A minibinder against a GspE N-terminal domain

A lone tryptophan sits on a helix at one end of this site, which runs across a largely hydrophobic loop to a group of strands. The target is a type II secretion system protein GspE N-terminal domain-containing protein from a Planctomycetota bacterium.

Target sequence: MKGMERITTVRLAEALSQAAAVPNEKITEALYQQDSTGVPFPELLVEGGDISEWDLAKLVVQHFQLPFLMASNFQIDPNAVACLPEEFLFEHRMLPLHVLGTTLTVSMPVLVTHKVLQEAQQLSSKNLFPIVGLGSENLRFLYELFPSHPRDGDDRRRKQLEKRGTGQSGDSWESIFDVGDQEVLKDLGL

Starting 66-residue minibinder: NKREEFRKKFEELQKAAEQGDPEKAFKLFIEALKIANQFDDFYNSKEFKELIKAYHKVIKLAKEQQ

The predicted pose of the binder on its target:
């Protein structure tokens, strides 16, 4: 599925810079913080107020020619929601929509990485097909589906950061993915 | 132009739905959505309304076949 092409750290950083959507200094700072904390740099930019969630989604969708649709336009199938663990859905603000054949369609923010999609495929035993969505909207729908889920989003983010530590501990697949990103940087003269 | 490209893809979507193939129709929906996302005025467009209607038709078809 061509709509599922990789949006690598390097390609997204380039797109943000080329559009002049975020000052280069802020992109560089967010990339450094991503390396040290493990929090995706686009999430850092949105939380820091350097770009809105909406503007980030629009830029990514137009630059990478991705499918985008707000979750309110979908019919959410509880059987699709049941394919993935509740904690996983909240952690990544991923909203399952439906299953067609062996394909589980999910709405997810641009923040969700390729590694998370691979994990979701393993957990669901489905072929994942992502559609770009807004994490804040997806979270609202998740609380409607799981009303007893703890309402401690700041604590969840803090726990995520604490689990990842500096983000520098020995995750070799992240390094392999970053090697592919380094090749793209080399080709683009960055 | 992008609107003409969308229209061609949307017609393929409608044919797949009429043929009772919701998986093919959904793939075509995604392709049409990617084209329509390039419009400056997508959520105010007739293409948006058409795509949402088509999506719900495809999902209804899929449920009837399960």
């Amino acid at each position: 599925m061509k709509g599922m092409e990789r949006i690598t750290t390097v390609r997204l950083a380039e797109a943000l810079s080329q559009a002049a959507a975020v000052p280069n200094e802020k992109i560089t700072e967010a990339l450094y913080q991503q390396d040290s904390t493990g929090v995706p740099f686009p999430e850092l930019l949105v939380e820091g107020g350097d770009i809105s969630e909406w503007d980030l989604a629009k830029l990514v969708v137009q630059h990478f020619q991705l499918p985008f649709l707000m979750a309110s336009n979908f019919q959410i199938d509880p059987n699709a929601v049941a394919c993935l663990p509740e904690e996983f859905l909240f952690e990544h603000r991923m909203l399952p929509l439906h299953v067609l054949g062996t394909t589980l369609t999910v709405s997810m923010p641009v923040l969700v990485t390729h590694k998370v999609l691979q994990e979701a495929q393993q957990l669901s035993s489905k072929n994942l097909f992502p559609i770009v969505g807004l994490g804040s909207e997806n979270l609202r729908f998740l609380y409607e589906l799981f009303p007893s889920h703890p309402r401690d989003g700041d604590d969840r983010r803090r726990k995520q950061l604490e689990k990842r530590g500096t983000g520098q501990s020995g995750d070799s697949w992240e390094s392999i993915f970053d090697v592919g990103d380094q090749e793209v940087l080399k080709d683009l003269g960055l | 132009n992008k609107r003409e490209e969308f229209r061609k893809k949307f017609e393929e979507l409608q044919k797949a739905a009429e043929q009772g193939d919701p998986e093919k129709a959904f793939k075509l929906f995604i392709e049409a959505l990617k084209i329509a996302n390039q419009f400056d005025d997508f959520y105010n467009s007739k293409e948006f309304k058409e795509l949402i209607k088509a999506y719900h038709k495809v999902i209804k078809l899929a449920k009837e076949q399960q």

Every structure and binding effect here was computed, not measured. At the start, binder helix 2 crossed target Pro67, Phe68 and Leu69, the following loop reached that tryptophan, Trp54, and helix 3 lay against target Asn73, Phe74 and His98.

Q38N+D40R+I59K was predicted to weaken binding greatly relative to the start. Binder Gln38 had rested on target Gln62, Asp40 had grazed Lys58, and Ile59 had covered His98 and Leu100. The variant could not be placed reliably, perhaps because positive charge suited neither target Lys58 nor Leu100.

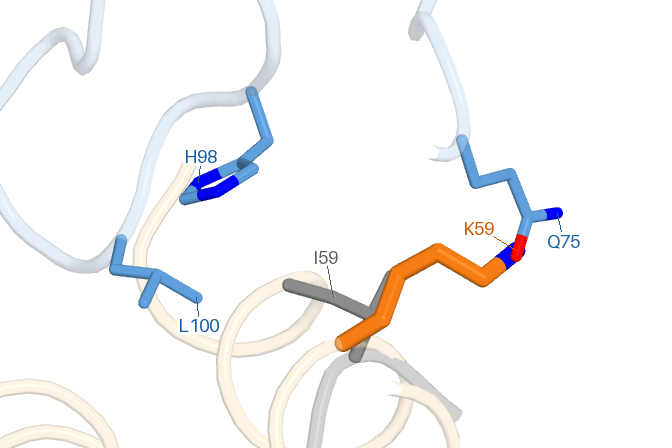
I59K laid onto the earlier pose, with the old side chain gray, the new one orange, and target Gln75, His98 and Leu100 blue. Each close-up shows one of several predicted models, with close polar atoms joined by dashes; the text counts only contacts that most of the models share.

F29K+L33V+I52Q gave a large predicted loss and no dependable pose. All three original side chains had reached target Leu69, Phe29 only faintly, so shrinking one and making two polar probably stripped its hydrophobic cover.

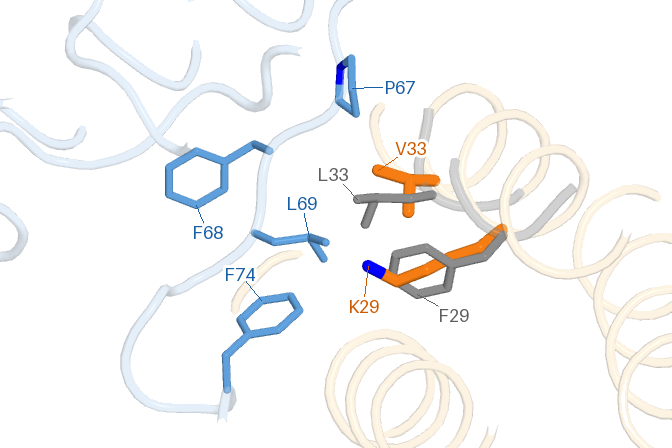
L33V and F29K with target Pro67, Phe68, Leu69 and Phe74.

E23N+K34E+F42D was far inferior by the score. Binder residue 23 lost its hydrogen bond to the target Gly101 backbone, residue 34 kept Pro67 but left Gln65, and Asp42 found no steady partner. Binder Asn37 also let go of target Phe68.

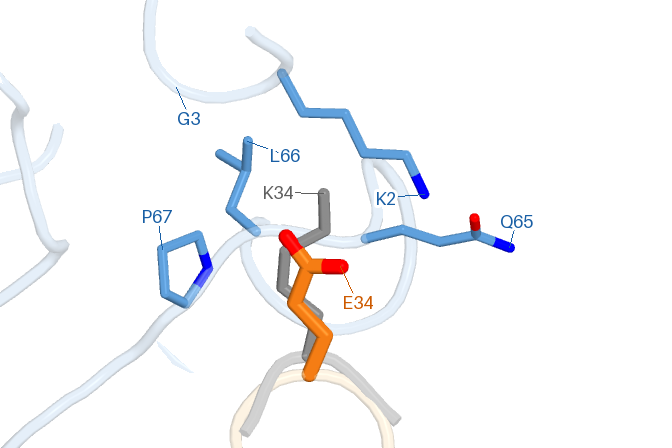
K34E with target Lys2, Gly3, Gln65, Leu66 and Pro67.

N37G+Q38K+Y43F was expected to reduce affinity sharply, and no trustworthy complex emerged. Binder Asn37 had lain against target Val61 and hydrogen-bonded to the Phe68 backbone. Glycine removed that side chain and may have loosened helix 2, though the swaps facing target Gln62 and Trp54 could share the blame.

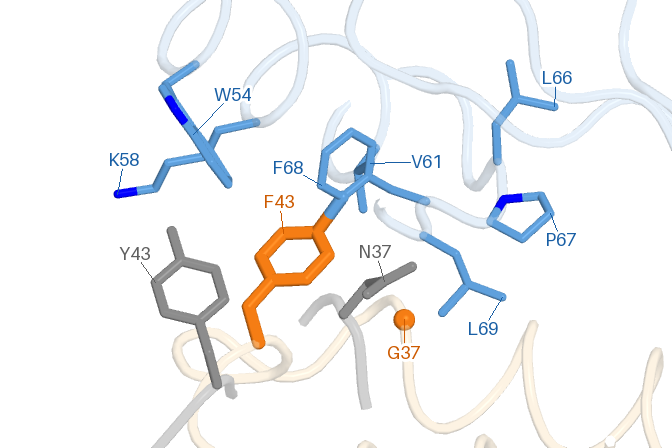
Y43F and N37G with target Trp54, Val61, Phe68 and their neighbours.

With K34M+N37V+I59T came another large predicted loss, and the pose was uncertain. Valine could not replace the binder's side-chain hydrogen bond to target Phe68, methionine removed a charge beside target Gln65, and threonine offered target Leu100 less hydrophobic surface. Any of these might have mattered.

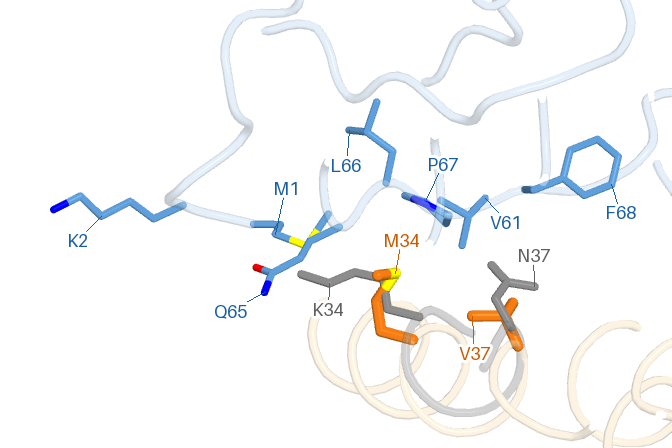
K34M and N37V near target Val61, Gln65, Pro67 and Phe68.

E18D+H56K was inferior by the score. Binder His56 had hydrogen-bonded to the target Asn73 backbone, whereas lysine only brushed Gln75. That seems the likelier cause, since binder residue 18 lay outside the interface, although aspartate can also destabilize a helix.

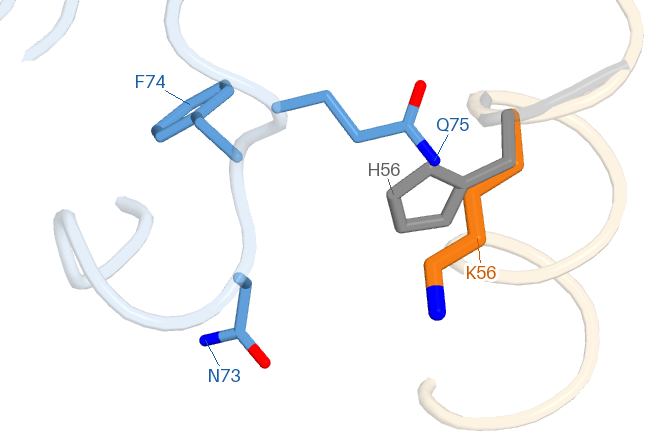
H56K with target Asn73, Phe74 and Gln75.

L33M+K34V+N37I was predicted to weaken binding. Binder Met33 lost target Phe68, while Val34 added Leu66. Binder Ile37 kept its packing and gained a main-chain bond to target Gln62, but could not hydrogen-bond to Phe68. A more hydrophobic helix 2 apparently did not repay those losses.

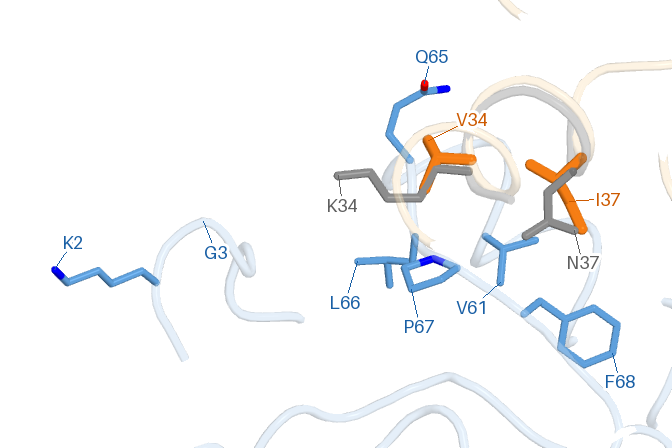
N37I and K34V near target Val61, Gln65, Leu66, Pro67 and Phe68.

K34R+H56N left predicted binding about unchanged and was not kept. Binder Arg34 stayed on target Pro67 and hydrogen-bonded to the Gln65 backbone, while residue 56 traded its bond with target Asn73 for one with Gln75. These polar exchanges seem to have come out even.

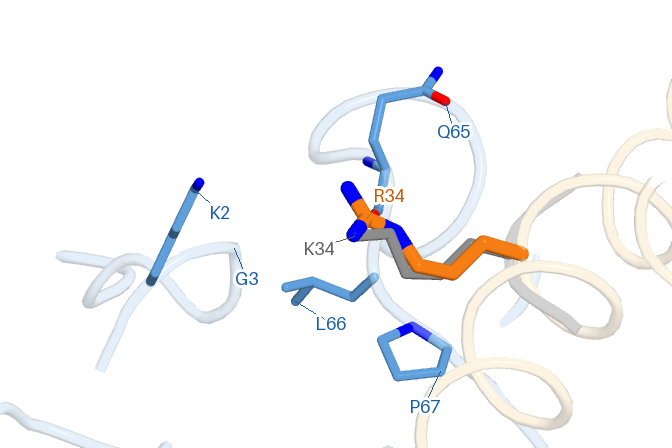
K34R near target Gln65, Leu66 and Pro67.

By the score, E23D+L33M+Q38H was far inferior. The binder's shorter Asp23 no longer reached target Leu100 or Gly101, Met33 left Pro67, and His38 scarcely met Gln62. Binder Asn37 lost target Phe68, and new contacts elsewhere evidently did not compensate.

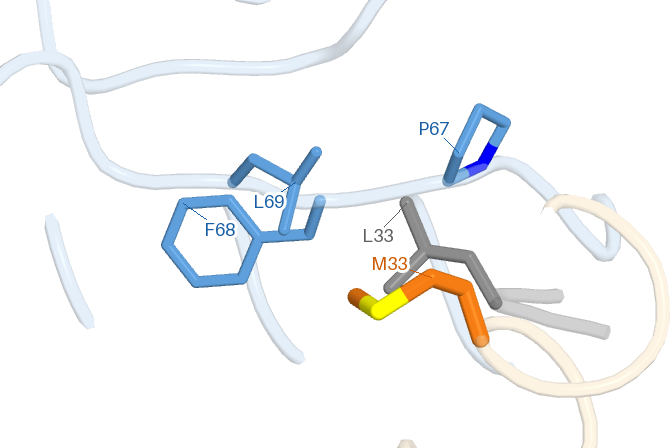
L33M with target Pro67, Phe68 and Leu69.

E23R+Y55H+I59N was expected to reduce affinity greatly. Binder His55 retained target Phe74 but lost the tyrosine's packing and hydrogen bond with His98. Binder Asn59 left target Leu100, and Arg23 dropped the bond to Gly101. The smaller, more polar helix 3 residues probably covered the strands poorly.

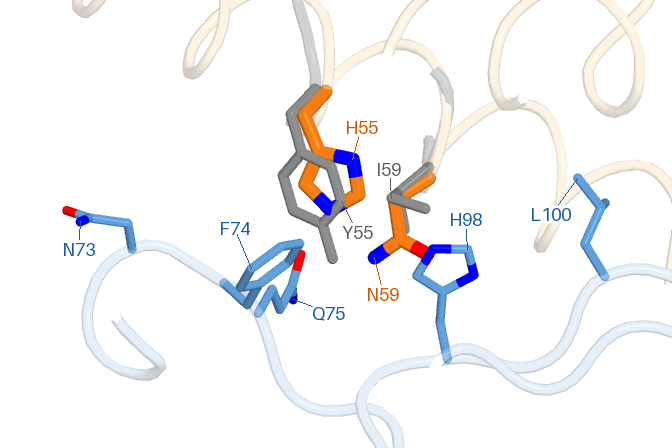
Y55H and I59N near target Phe74, Gln75, His98 and Leu100.

Q38A+I52F brought a large predicted loss, with no credible placement. Binder Ile52 had fitted against target Leu69 and Asn73, where a phenyl ring may have been too bulky. Alanine also removed most of the side chain that had met target Gln62.

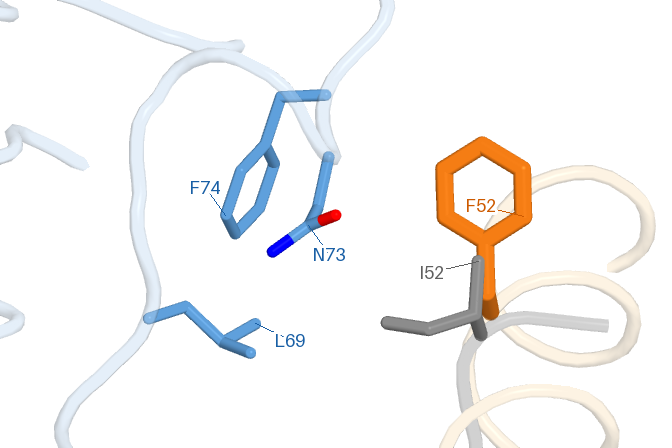
I52F with target Leu69, Asn73 and Phe74.

P22W+Y43I was about level by the score, so the start remained the running best. Binder Trp22 settled on target Leu100, and residue 43 moved from target Trp54 to Phe68 and Met70, with binder Phe42 taking over Trp54. Binder Ile30 lost target Pro67 and Ile131, possibly cancelling the gains.

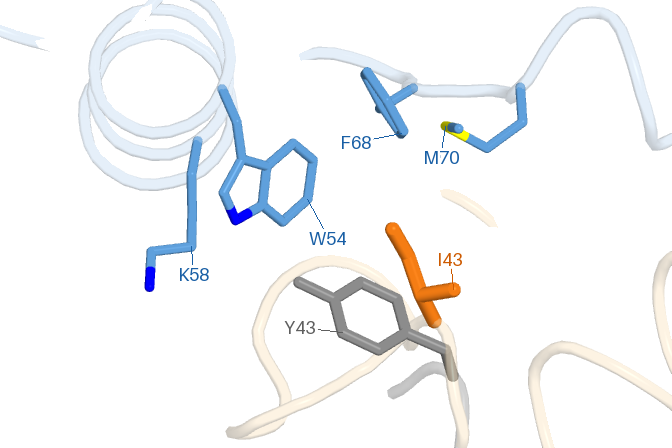
Y43I with target Trp54, Lys58, Phe68 and Met70.

K27L+I52P was predicted to strengthen binding and became the running best. Binder residue 27 made no steady contact before or after, and Pro52 met target Leu69 and Asn73 as isoleucine had. Elsewhere, binder Phe29 closed onto target Leu69 and Phe74, and the Asn37 backbone bonded to target Gln62, while helix 3 shed some contacts with Asn73 and His98. The compact proline may have reseated that helix, but neither swap was tested alone.

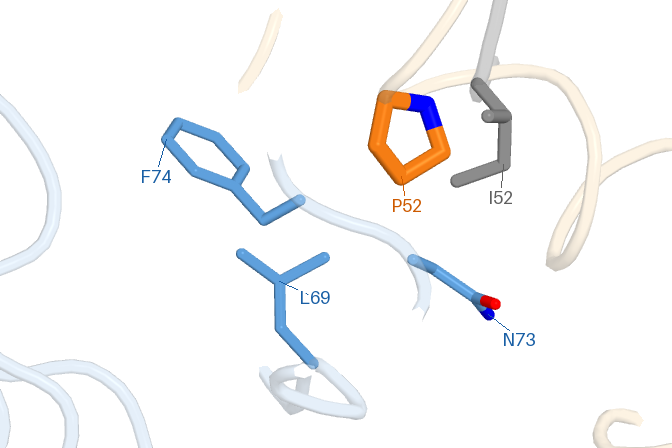
I52P with target Leu69, Asn73 and Phe74.

L27K+F42M+Y43R gave a further predicted gain and became the running best, keeping Pro52 and restoring Lys27. In the preceding design, binder Phe42 had touched target Trp54, Gln62 and Phe68; methionine kept both aromatics and exchanged Gln62 for Lys58. Binder Arg43 held target Trp54 but gave up Met70. Binder Phe48 also reached Trp54, and Lys53 made a backbone-to-backbone hydrogen bond with target Asn73, although Phe29 drew back. A flexible methionine and a cation beside the indole plausibly suited this end of the site, though their contributions were not separated.

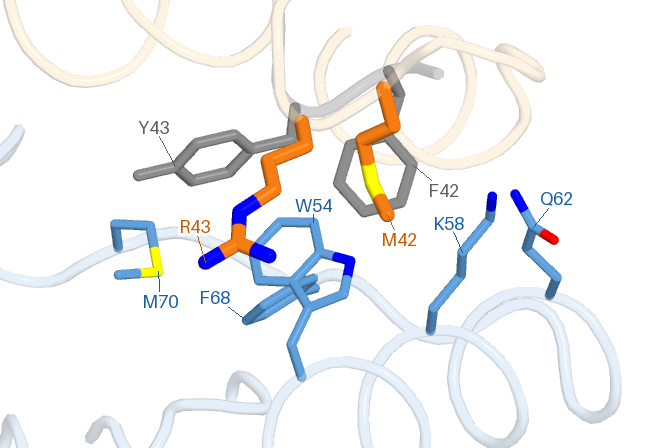
F42M and Y43R with target Trp54, Lys58, Gln62, Phe68 and Met70.

F39H+R43D was far inferior to the new running best by the score. Binder His39 preserved the main-chain bond to target Gln62 and Asp43 still touched Trp54, so the local contacts explain little. Charge reversal may have removed a favorable interaction with the indole, and binder Lys53 lost its bond to target Asn73.

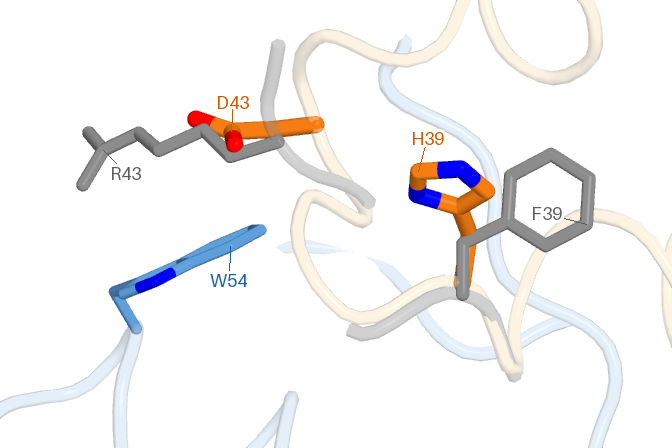
R43D and F39H with target Trp54.

F29Q+D40P+F48I was predicted to weaken binding severely and yielded no reliable pose. Binder Phe48 had spanned target Trp54, Phe68, Leu69 and Met70, which isoleucine probably could not. Proline may have distorted the loop where the binder backbone bonded to target Lys58, and Gln29 made a hydrophobic position polar.

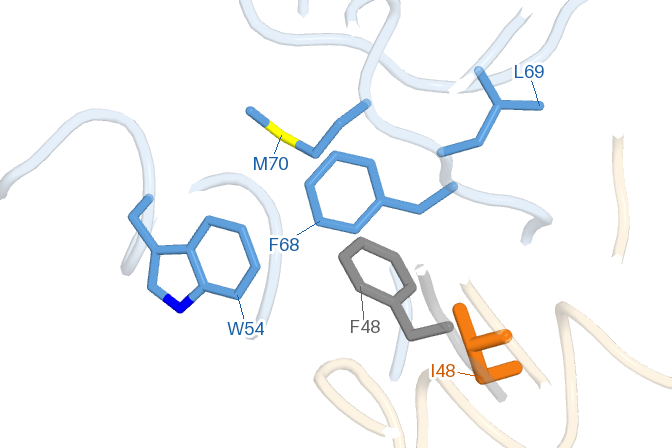
F48I laid onto the earlier pose, with target Trp54, Phe68, Leu69 and Met70.

For P22F+M42Q+K49Q, the predicted loss was large. Binder residues 22 and 49 stayed marginal to the interface, but Gln42 lost target Trp54 and only skimmed Lys58 and Phe68. The binder's backbone bonds to target Gln62 also disappeared. An amide was probably a poor substitute for methionine among aromatic rings.

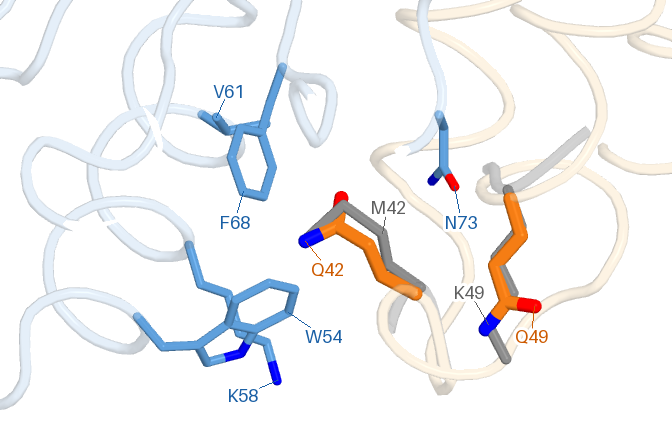
M42Q and K49Q with target Trp54, Lys58, Val61, Phe68 and Asn73.

The best design overall carried F42M+Y43R+I52P and was far superior to the start by the score, with a confidently predicted interface.

Final sequence: NKREEFRKKFEELQKAAEQGDPEKAFKLFIEALKIANQFDDMRNSKEFKELPKAYHKVIKLAKEQQ

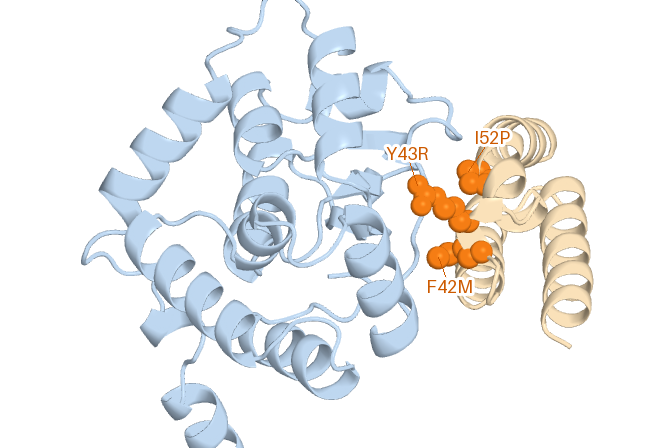
The final complex, with the target pale blue, the binder pale orange and the side chains changed from the start as orange spheres.

The predictions favored a hydrophobic binder face: Phe26 and Ile30 on the strands around target Phe129, Leu33 and Phe48 over target Phe68 and Leu69, and compact Pro52 beside target Leu69 and Asn73. They also favored polar groups that meet the target backbone, with binder Lys34, Asn37 and Gln38 bonding to Gln65, Phe68 and Val61, respectively. At one end, binder Tyr55 offered target His98 both a ring and a hydrogen bond. At the other, target Trp54 was best served by nonpolar Met42 together with cationic Arg43.

Because the swaps came in groups, the cautions are inferences. The predictions argued against acidic residues at binder positions 42 and 43, glutamine at 42, a bulky ring at 52, smaller side chains at 48 and 55, polar ones at 29 and 59, and replacing Leu33 or Asn37.